A binder for this site on a PepSY domain-containing protein from Cyanophyceae has to cope with mixed chemistry. Along one β-strand, valine and isoleucine sit directly beside lysines and a glutamate, with the end of a helix nearby. Burying nonpolar surface is generally favorable, whereas stripping water from charges and backbone groups is costly unless they find new partners.

Target sequence: MDLIRQFSYFLVGIVLMEMTFTAAIARGNDRDVTPQEQQRIVQTLNAMGCRSFDDAEYDIDKRRFEIDDAVCADGREYEIYLNSDYQVIKKEPED

Starting nanobody (VHH): QVQLQESGGGLVQAGGSLRLSCAASGNIDIDDSFGWYRQAPGKEREFVAAIFSRGITAYADSVKGRFTISRDNAKNTVYLQMNSLKPEDTAVYYCASDDWKYWGQGTQVTVSS

The predicted pose of the binder on its target:
């Protein structure tokens, strides 16, 4: 197997792997967030002192992200809501 | 319908303080959330602080410990107390409410070195 053919297969493989679609799967009113949306949510939460969360979904009817069990700087868990522009619009204690 | 009007901006030296006000009028719900955002020239609007139901607050890491958001429900007014100001705090500051459906016109804050 020559180096050029090996390199071509590797490049084609990389392109195909990079084209994997991250489609959101809708379930009723909510859909899963995409990996790109997840990254933006993590950035937003980190900027406001929240380090981790359990789950994130997008509420289609309300056009907002819902983040469950976000752990923030006071060590408490919160339900956090972001609008479609990733702006924090609601923060509620988890109980 | 909610209308928001910011005031209290101006020119201040680094290390100084300013207090911004956001007067809300119209159909205000006592449980409405209020937020402060800022935008410097050529930058995206960024989160500064918010006060949510039952007085729960959130702050950007860059302002935590220096800025304090508070509200006076009797006056339908939200405040942003800004202490230890830095040139990096220079921006137009916007008030927002009702899941950020309503925005004020903004007030300029300029911090000189």
């Amino acid at each position: 197997m020559d180096l050029i053919r090996q390199f071509s297969y590797f490049l084609v493989g990389i392109v195909l792997m990079e084209m994997t679609f991250t489609a959101a799967i809708a379930r009723g009113n909510d859909r899963d967030v995409t990996p790109q949306e997840q990254q933006r949510i993590v950035q937003t939460l980190n900027a406001m002192g929240c380090r981790s969360f359990d789950d994130a979904e997008y509420d289609i009817d309300k056009r907002r992200f819902e983040i469950d069990d976000a752990v923030c700087a006071d060590g408490r868990e919160y339900e956090i809501y972001l609008n479609s522009d990733y702006q924090v619009i609601k923060k509620e204690p988890e109980d | 319908q909610v209308q928001l009007q910011e005031s209290g901006g101006g020119l201040v030296q680094a290390g100084g303080s300013l207090r911004l006000s956001c007067a809300a009028s119209g159909n205000i719900d006592i449980d409405d959330s209020f937020g402060w955002y800022r935008q410097a020239p050529g930058k995206e609007r960024e989160f500064v602080a918010a006060i949510f139901s039952r007085g729960i607050t959130a702050y950007a890491d860059s302002v935590k410990g220096r800025f304090t958001i508070s509200r006076d429900n009797a006056k339908n007014t939200v405040y942003l107390q800004m202490n230890s100001l830095k040139p990096e705090d220079t921006a137009v500051y916007y008030c927002a409410s009702d899941d950020w459906k309503y925005w004020g016109q903004g007030t300029q804050v300029t911090v000189s070195s």

All structures and binding changes were computed with a prediction model, and none was measured experimentally. Residues were numbered sequentially along each chain, not by an antibody scheme.

In the starting complex, the binder's CDR2 lay along the target strand, with Phe52 and Ile56 resting against it and Thr57 making a backbone hydrogen bond to target Lys91. From CDR3, Asp99 and Trp100 met the target between Gln87 and Ile89. In the framework, Tyr37 contacted target Gln87, and Asp61 shared a main-chain hydrogen bond with target Ala47. This design was the first lead.

Round 1 introduced F52E and R54K in CDR2, and the variant was predicted to bind more weakly. Phe52 had covered target Val88, Ile89, Lys90 and Lys91, while Arg54 only grazed Pro93. The model could not place the variant reliably. Glutamate might seem a match for the lysines, but any attraction probably failed to repay the loss of the ring.

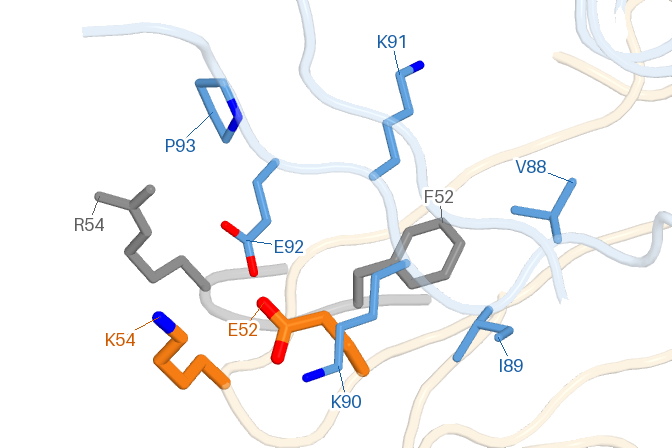
F52E and R54K beside target Val88 to Pro93, with old side chains gray, new ones orange and target residues blue. Throughout, dashed lines are the polar contacts of just the one model drawn; some don't hold up in repeat predictions, and the text doesn't count them.

Round 2 combined I56G and A58Q in CDR2 with W100I in CDR3, and the modelled interaction weakened. Ile56 had rested on target Lys91 and Pro93, and Ala58 had brushed Met48 and Lys91. Trp100 had covered target Gln87 to Ile89 and hydrogen-bonded to the Val88 backbone. No dependable pose emerged. Glycine offers no side chain and isoleucine lacks the indole NH, so either loss could have mattered.

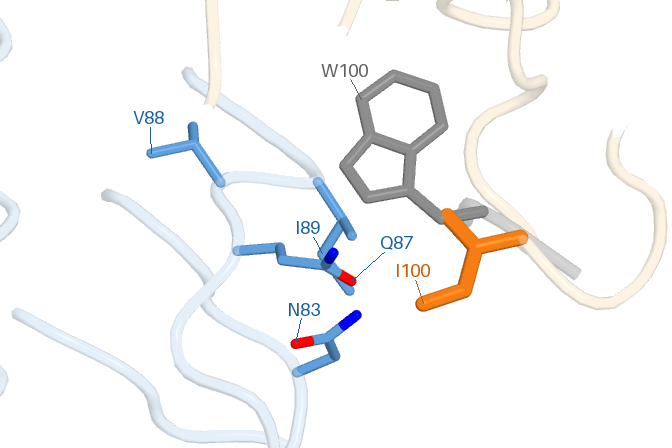
W100I overlaid on the earlier pose, with target Asn83, Gln87, Val88 and Ile89.

In round 3, W100N alone made the nanobody less likely to bind, by the model. Its position on the target became uncertain. Asparagine can donate a hydrogen bond but is much smaller than tryptophan, which suggested that the starting design relied on the indole's reach across target Gln87, Val88 and Ile89.

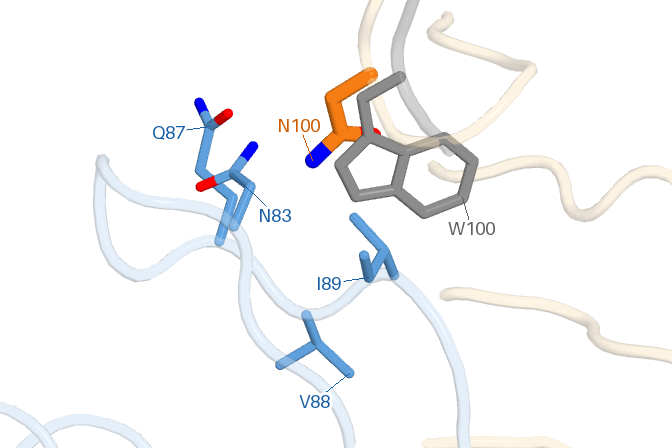
W100N with target Asn83, Gln87, Val88 and Ile89.

The CDR2 mutations of round 4, F52W, S53K and I56Q, were computed to be unfavorable. Ser53 had lightly touched target Glu92, but with no reliable complex there was no evidence that a lysine could pair with it. A larger ring at 52 and a polar amide at 56 may both have disturbed packing along the strand.

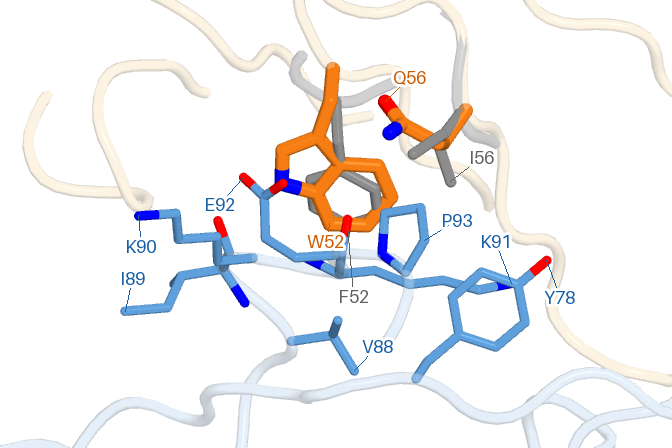
F52W and I56Q overlaid on the earlier pose, with target Tyr78 and Val88 to Pro93.

Round 5 paired S33L in CDR1 with F52I, and predicted binding fell. Ser33 had made only marginal contact with target Ile89, and the variant found no settled position. Both new side chains were hydrophobic, so nonpolar character alone apparently could not replace a flat ring spanning target Val88 to Lys91.

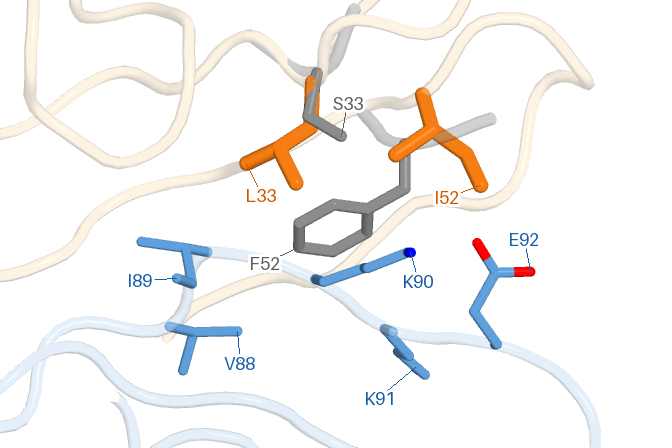
F52I and S33L overlaid on the earlier pose, with target Val88 to Glu92.

With S53D, I56L and W100T in round 6, the modelled interaction again grew weaker, leaving the starting design as the current lead. The new contacts could not be established. Aspartate at 53 may have repelled target Glu92, leucine changed the shape presented to Lys91 and Pro93, and threonine offered much less surface than Trp100.

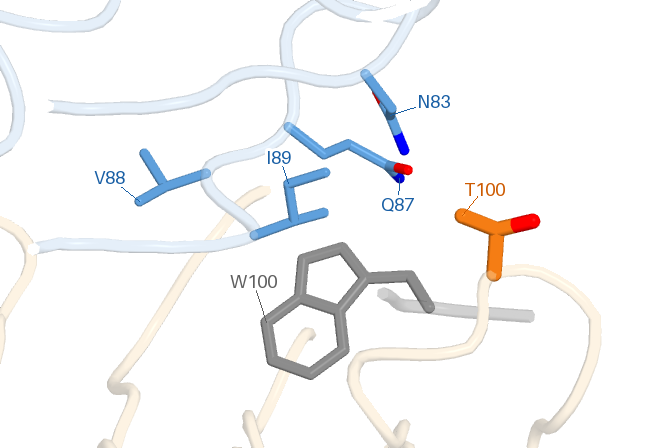
W100T overlaid on the earlier pose, with target Asn83 and Gln87 to Ile89.

Round 7 introduced D32T in CDR1 with G55D and Y59D in CDR2, and the variant was predicted to bind more tightly. Positions 32 and 55 had no persistent target contact before or after. Tyr59 had skimmed target Ala47 and Met48, and Asp59 skimmed only Met48. These contacts did not explain the gain, and no single mutation could be credited. All three were carried forward in the current lead.

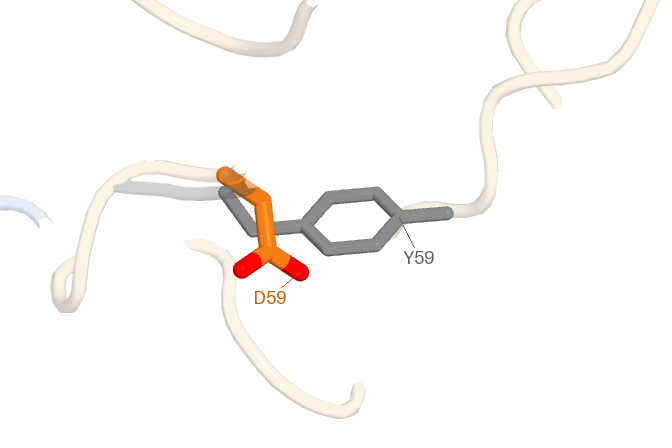
Y59D, with no target residue close enough to be drawn.

In round 8, S33R and D59N left the nanobody far less likely to bind, by the model. The old residues had only brushed target Ile89 and Met48, respectively, yet the variant could not be placed with confidence. Both mutations made the binder more positive, which may have been unwelcome near the target's lysines, and arginine also added bulk.

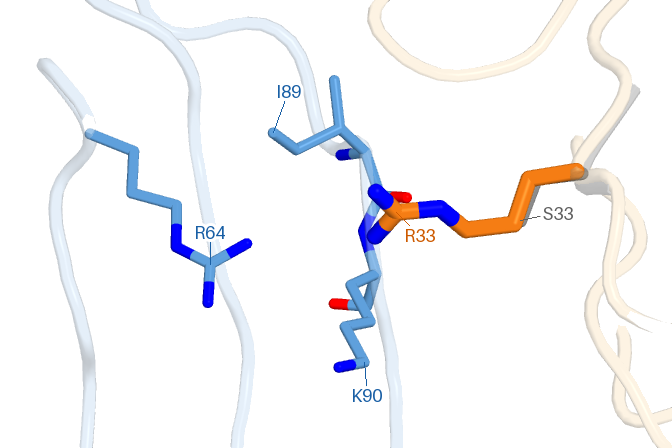
S33R overlaid on the earlier pose, with target Arg64, Ile89 and Lys90.

Round 9 tested F52W with R54F, a pair computed to be strongly unfavorable. In the current lead, Phe52 lay against target Ile89, Lys90 and Lys91, and Arg54 just reached Pro93. The variant had no well-defined binding mode. Tryptophan may have been too large for the space, although here, as in round 4, it was not tested alone.

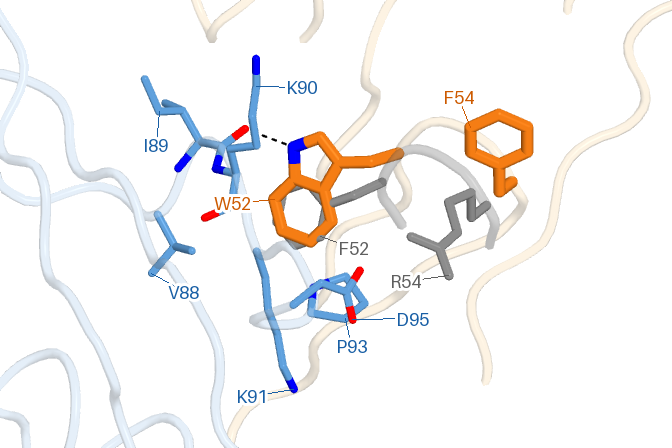
F52W and R54F with target Val88 to Lys91, Pro93 and Asp95.

F52R was the sole mutation in round 10, and it weakened predicted binding. The ring's contacts with target Ile89 to Lys91 gave way to an uncertain pose, a loss attributable to position 52 itself. Phenylalanine can lie against the methylene groups of lysine, whereas arginine probably packed less well and brought like charges together.

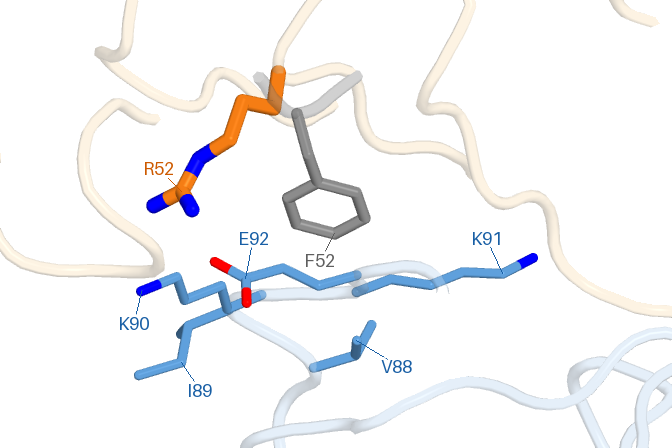
F52R overlaid on the earlier pose, with target Val88 to Glu92.

Round 11 combined F52T and I56W, and the modelled interaction became much weaker. The original pair had covered target Ile89 to Lys91 and Pro93, and no reliable arrangement replaced theirs. A large aromatic at 56 evidently did not compensate for a small polar residue at 52, and may have fitted poorly itself.

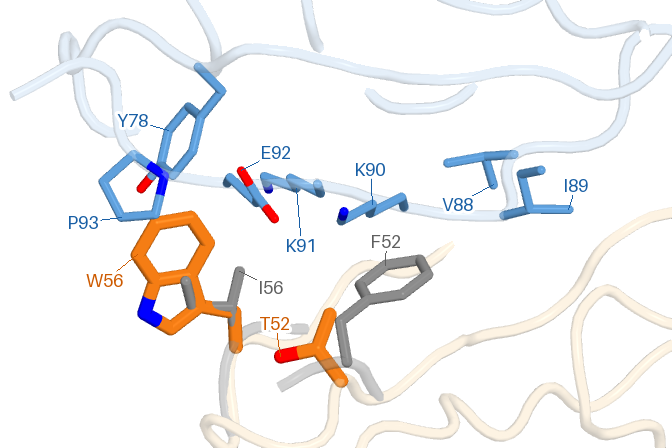
F52T and I56W overlaid on the earlier pose, with target Tyr78 and Val88 to Pro93.

The round 12 variant, with I56R and D59L, was predicted to bind far more weakly. Ile56 had sat against target Lys91 and Pro93, with Asp59 at the fringe of Met48, and the new geometry was unresolved. A positive charge beside Lys91 was a plausible cause, but the loss of Asp59 could also have contributed.

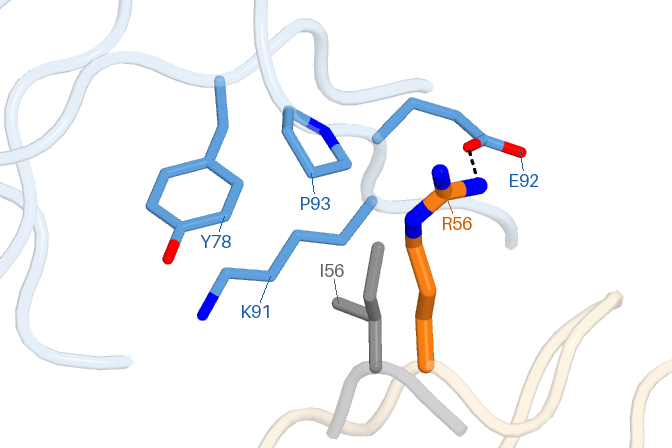
I56R with target Tyr78, Lys91, Glu92 and Pro93.

Round 13 brought A58F in CDR2 and D99S in CDR3, and predicted binding dropped sharply. Ala58 had lightly touched target Met48 and Lys91, and Asp99 had leaned on Ile89. The model did not settle on a complex. A phenyl ring may have crowded a space suited to a methyl group, while serine may have fallen short of Ile89.

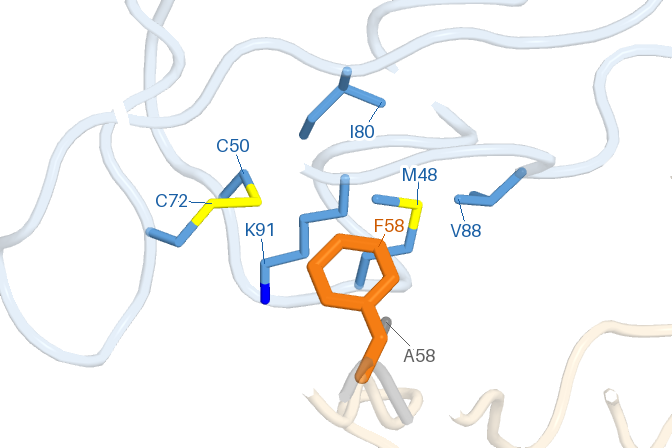
A58F with target Met48, Cys50, Cys72, Ile80, Val88 and Lys91.

In round 14, S33K and T57I were computed to be highly unfavorable. Ser33 had grazed target Ile89, and Thr57 had made the backbone hydrogen bond to Lys91. Neither contact could be assessed in the poorly defined new pose. Such a bond need not depend on the side chain, so the cause may have been altered CDR2 geometry or the added charge at 33.

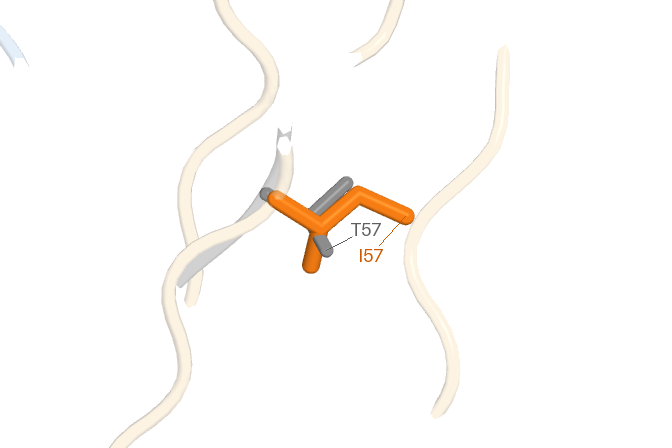
T57I, with no target residue near enough to be shown.

Round 15 made the single CDR3 mutation D99E, and the nanobody was predicted to bind far more tightly. Glu99 lay against target Ile89, just as Asp99 had, so the gain involved no new partner for this residue. Glutamate keeps the charge and adds a methylene group, which may have improved packing on the isoleucine while letting the carboxylate stay in water. D99E joined the current lead.

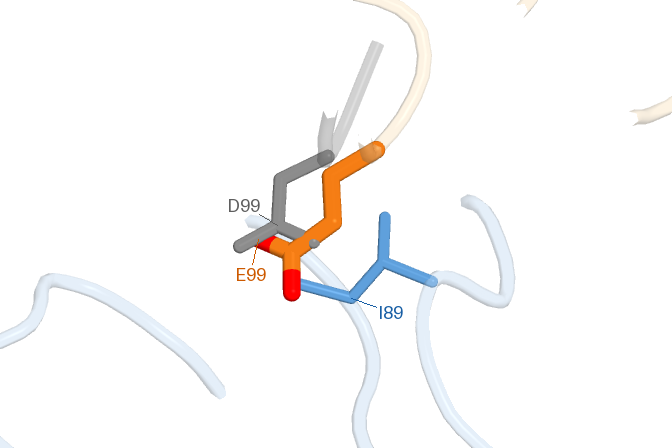
D99E beside target Ile89.

Round 16 combined I30S in CDR1 with W100N, and the modelled interaction grew stronger. Position 30 made no lasting target contact in either form. At 100, packing on target Gln87 to Ile89 and the bond to the Val88 backbone were exchanged for a hydrogen bond to Gln87. W100N alone had been unfavorable in round 3, so the neighboring Glu99 or other intervening mutations may have made the indole dispensable, or I30S may have supplied the gain. Both mutations were kept.

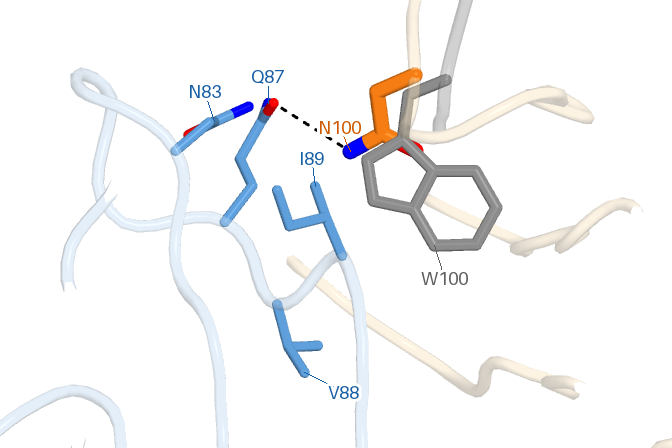
W100N beside target Asn83, Gln87, Val88 and Ile89.

With F52I, I56W and D59M in round 17, the nanobody was much less likely to bind, by the model. Phe52 and Ile56 had spanned target Val88 to Lys91 and Pro93, while Asp59 had brushed Ala47 and Met48. No trustworthy pose was obtained. All three replacements were hydrophobic, again suggesting that shape mattered as well as nonpolar surface.

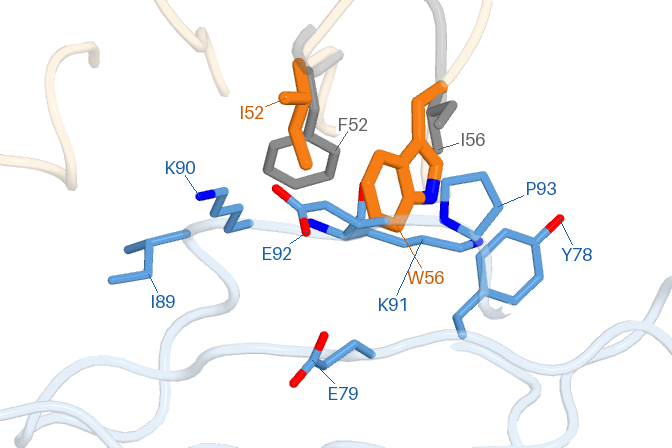
I56W and F52I overlaid on the earlier pose, with target Tyr78, Glu79 and Ile89 to Pro93.

Round 18 tested F52Q alone, and predicted binding was far weaker. The nanobody adopted a different pose, in which Gln52 had left target Val88 to Lys91 and made only glancing contact with Asn46 in the helix. The phenyl ring therefore appeared to help hold the whole binder in position on the strand.

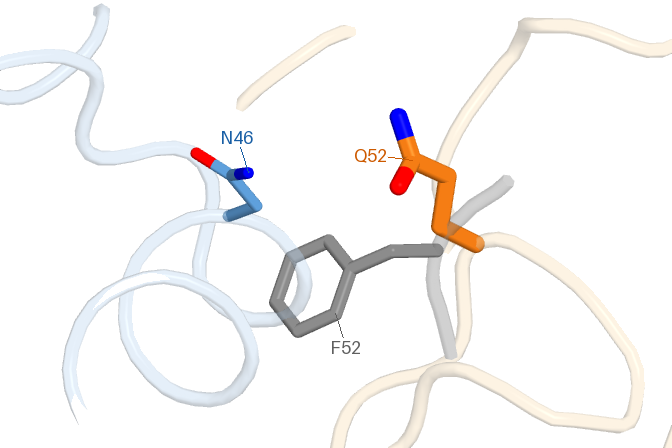
F52Q with target Asn46, the old binder overlaid on the new pose.

The best design overall came from round 16 and carried I30S, D32T, G55D, Y59D, D99E and W100N. It was predicted to bind far more tightly than the starting nanobody, although confidence in its modelled interface was only moderate.

Final sequence: QVQLQESGGGLVQAGGSLRLSCAASGNIDSDTSFGWYRQAPGKEREFVAAIFSRDITADADSVKGRFTISRDNAKNTVYLQMNSLKPEDTAVYYCASDENKYWGQGTQVTVSS

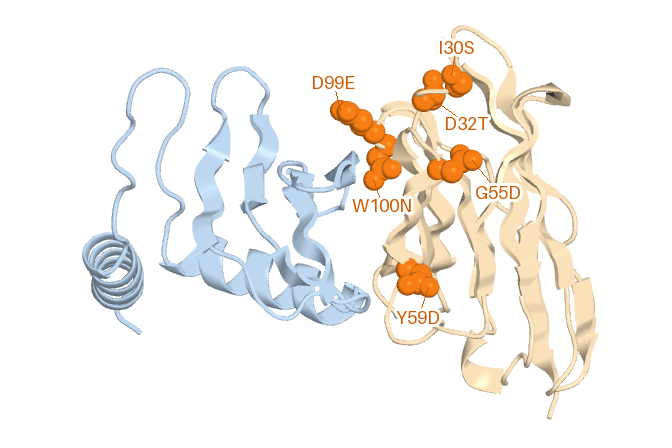
The final complex, with the target pale blue, the binder pale orange and side chains that differ from the start as orange spheres.

Taken together, the predictions favored a binder that followed the target from Gln87 to Pro93 with closely fitted side chains. Phenylalanine at binder position 52, across target Val88 to Lys91, was the clearest preference: every variant replacing it lost ground, including the isolated arginine and glutamine mutations. Isoleucine appeared to suit position 56, against target Lys91 and Pro93, although it was never changed alone. At 99, glutamate was strongly favored over aspartate against target Ile89. Position 100 seemed to depend on context, with tryptophan preferred at the start and an asparagine bonded to target Gln87 accommodated alongside Glu99 and Ser30.

Around these positions, the favored design kept the backbone bond from Thr57 to target Lys91, and rested Tyr37, Phe47 and Arg54 on target Gln87, Val88 and Pro93, respectively. Its Asp61 hydrogen-bonded to the target backbone at Ala47 and Gly49. The predictions argued most clearly against polar or charged residues at 52. On the weaker evidence of combined mutations, they also disfavored tryptophan at 52 or 56, larger residues at 33 or 58, and added positive charge near the target's lysines.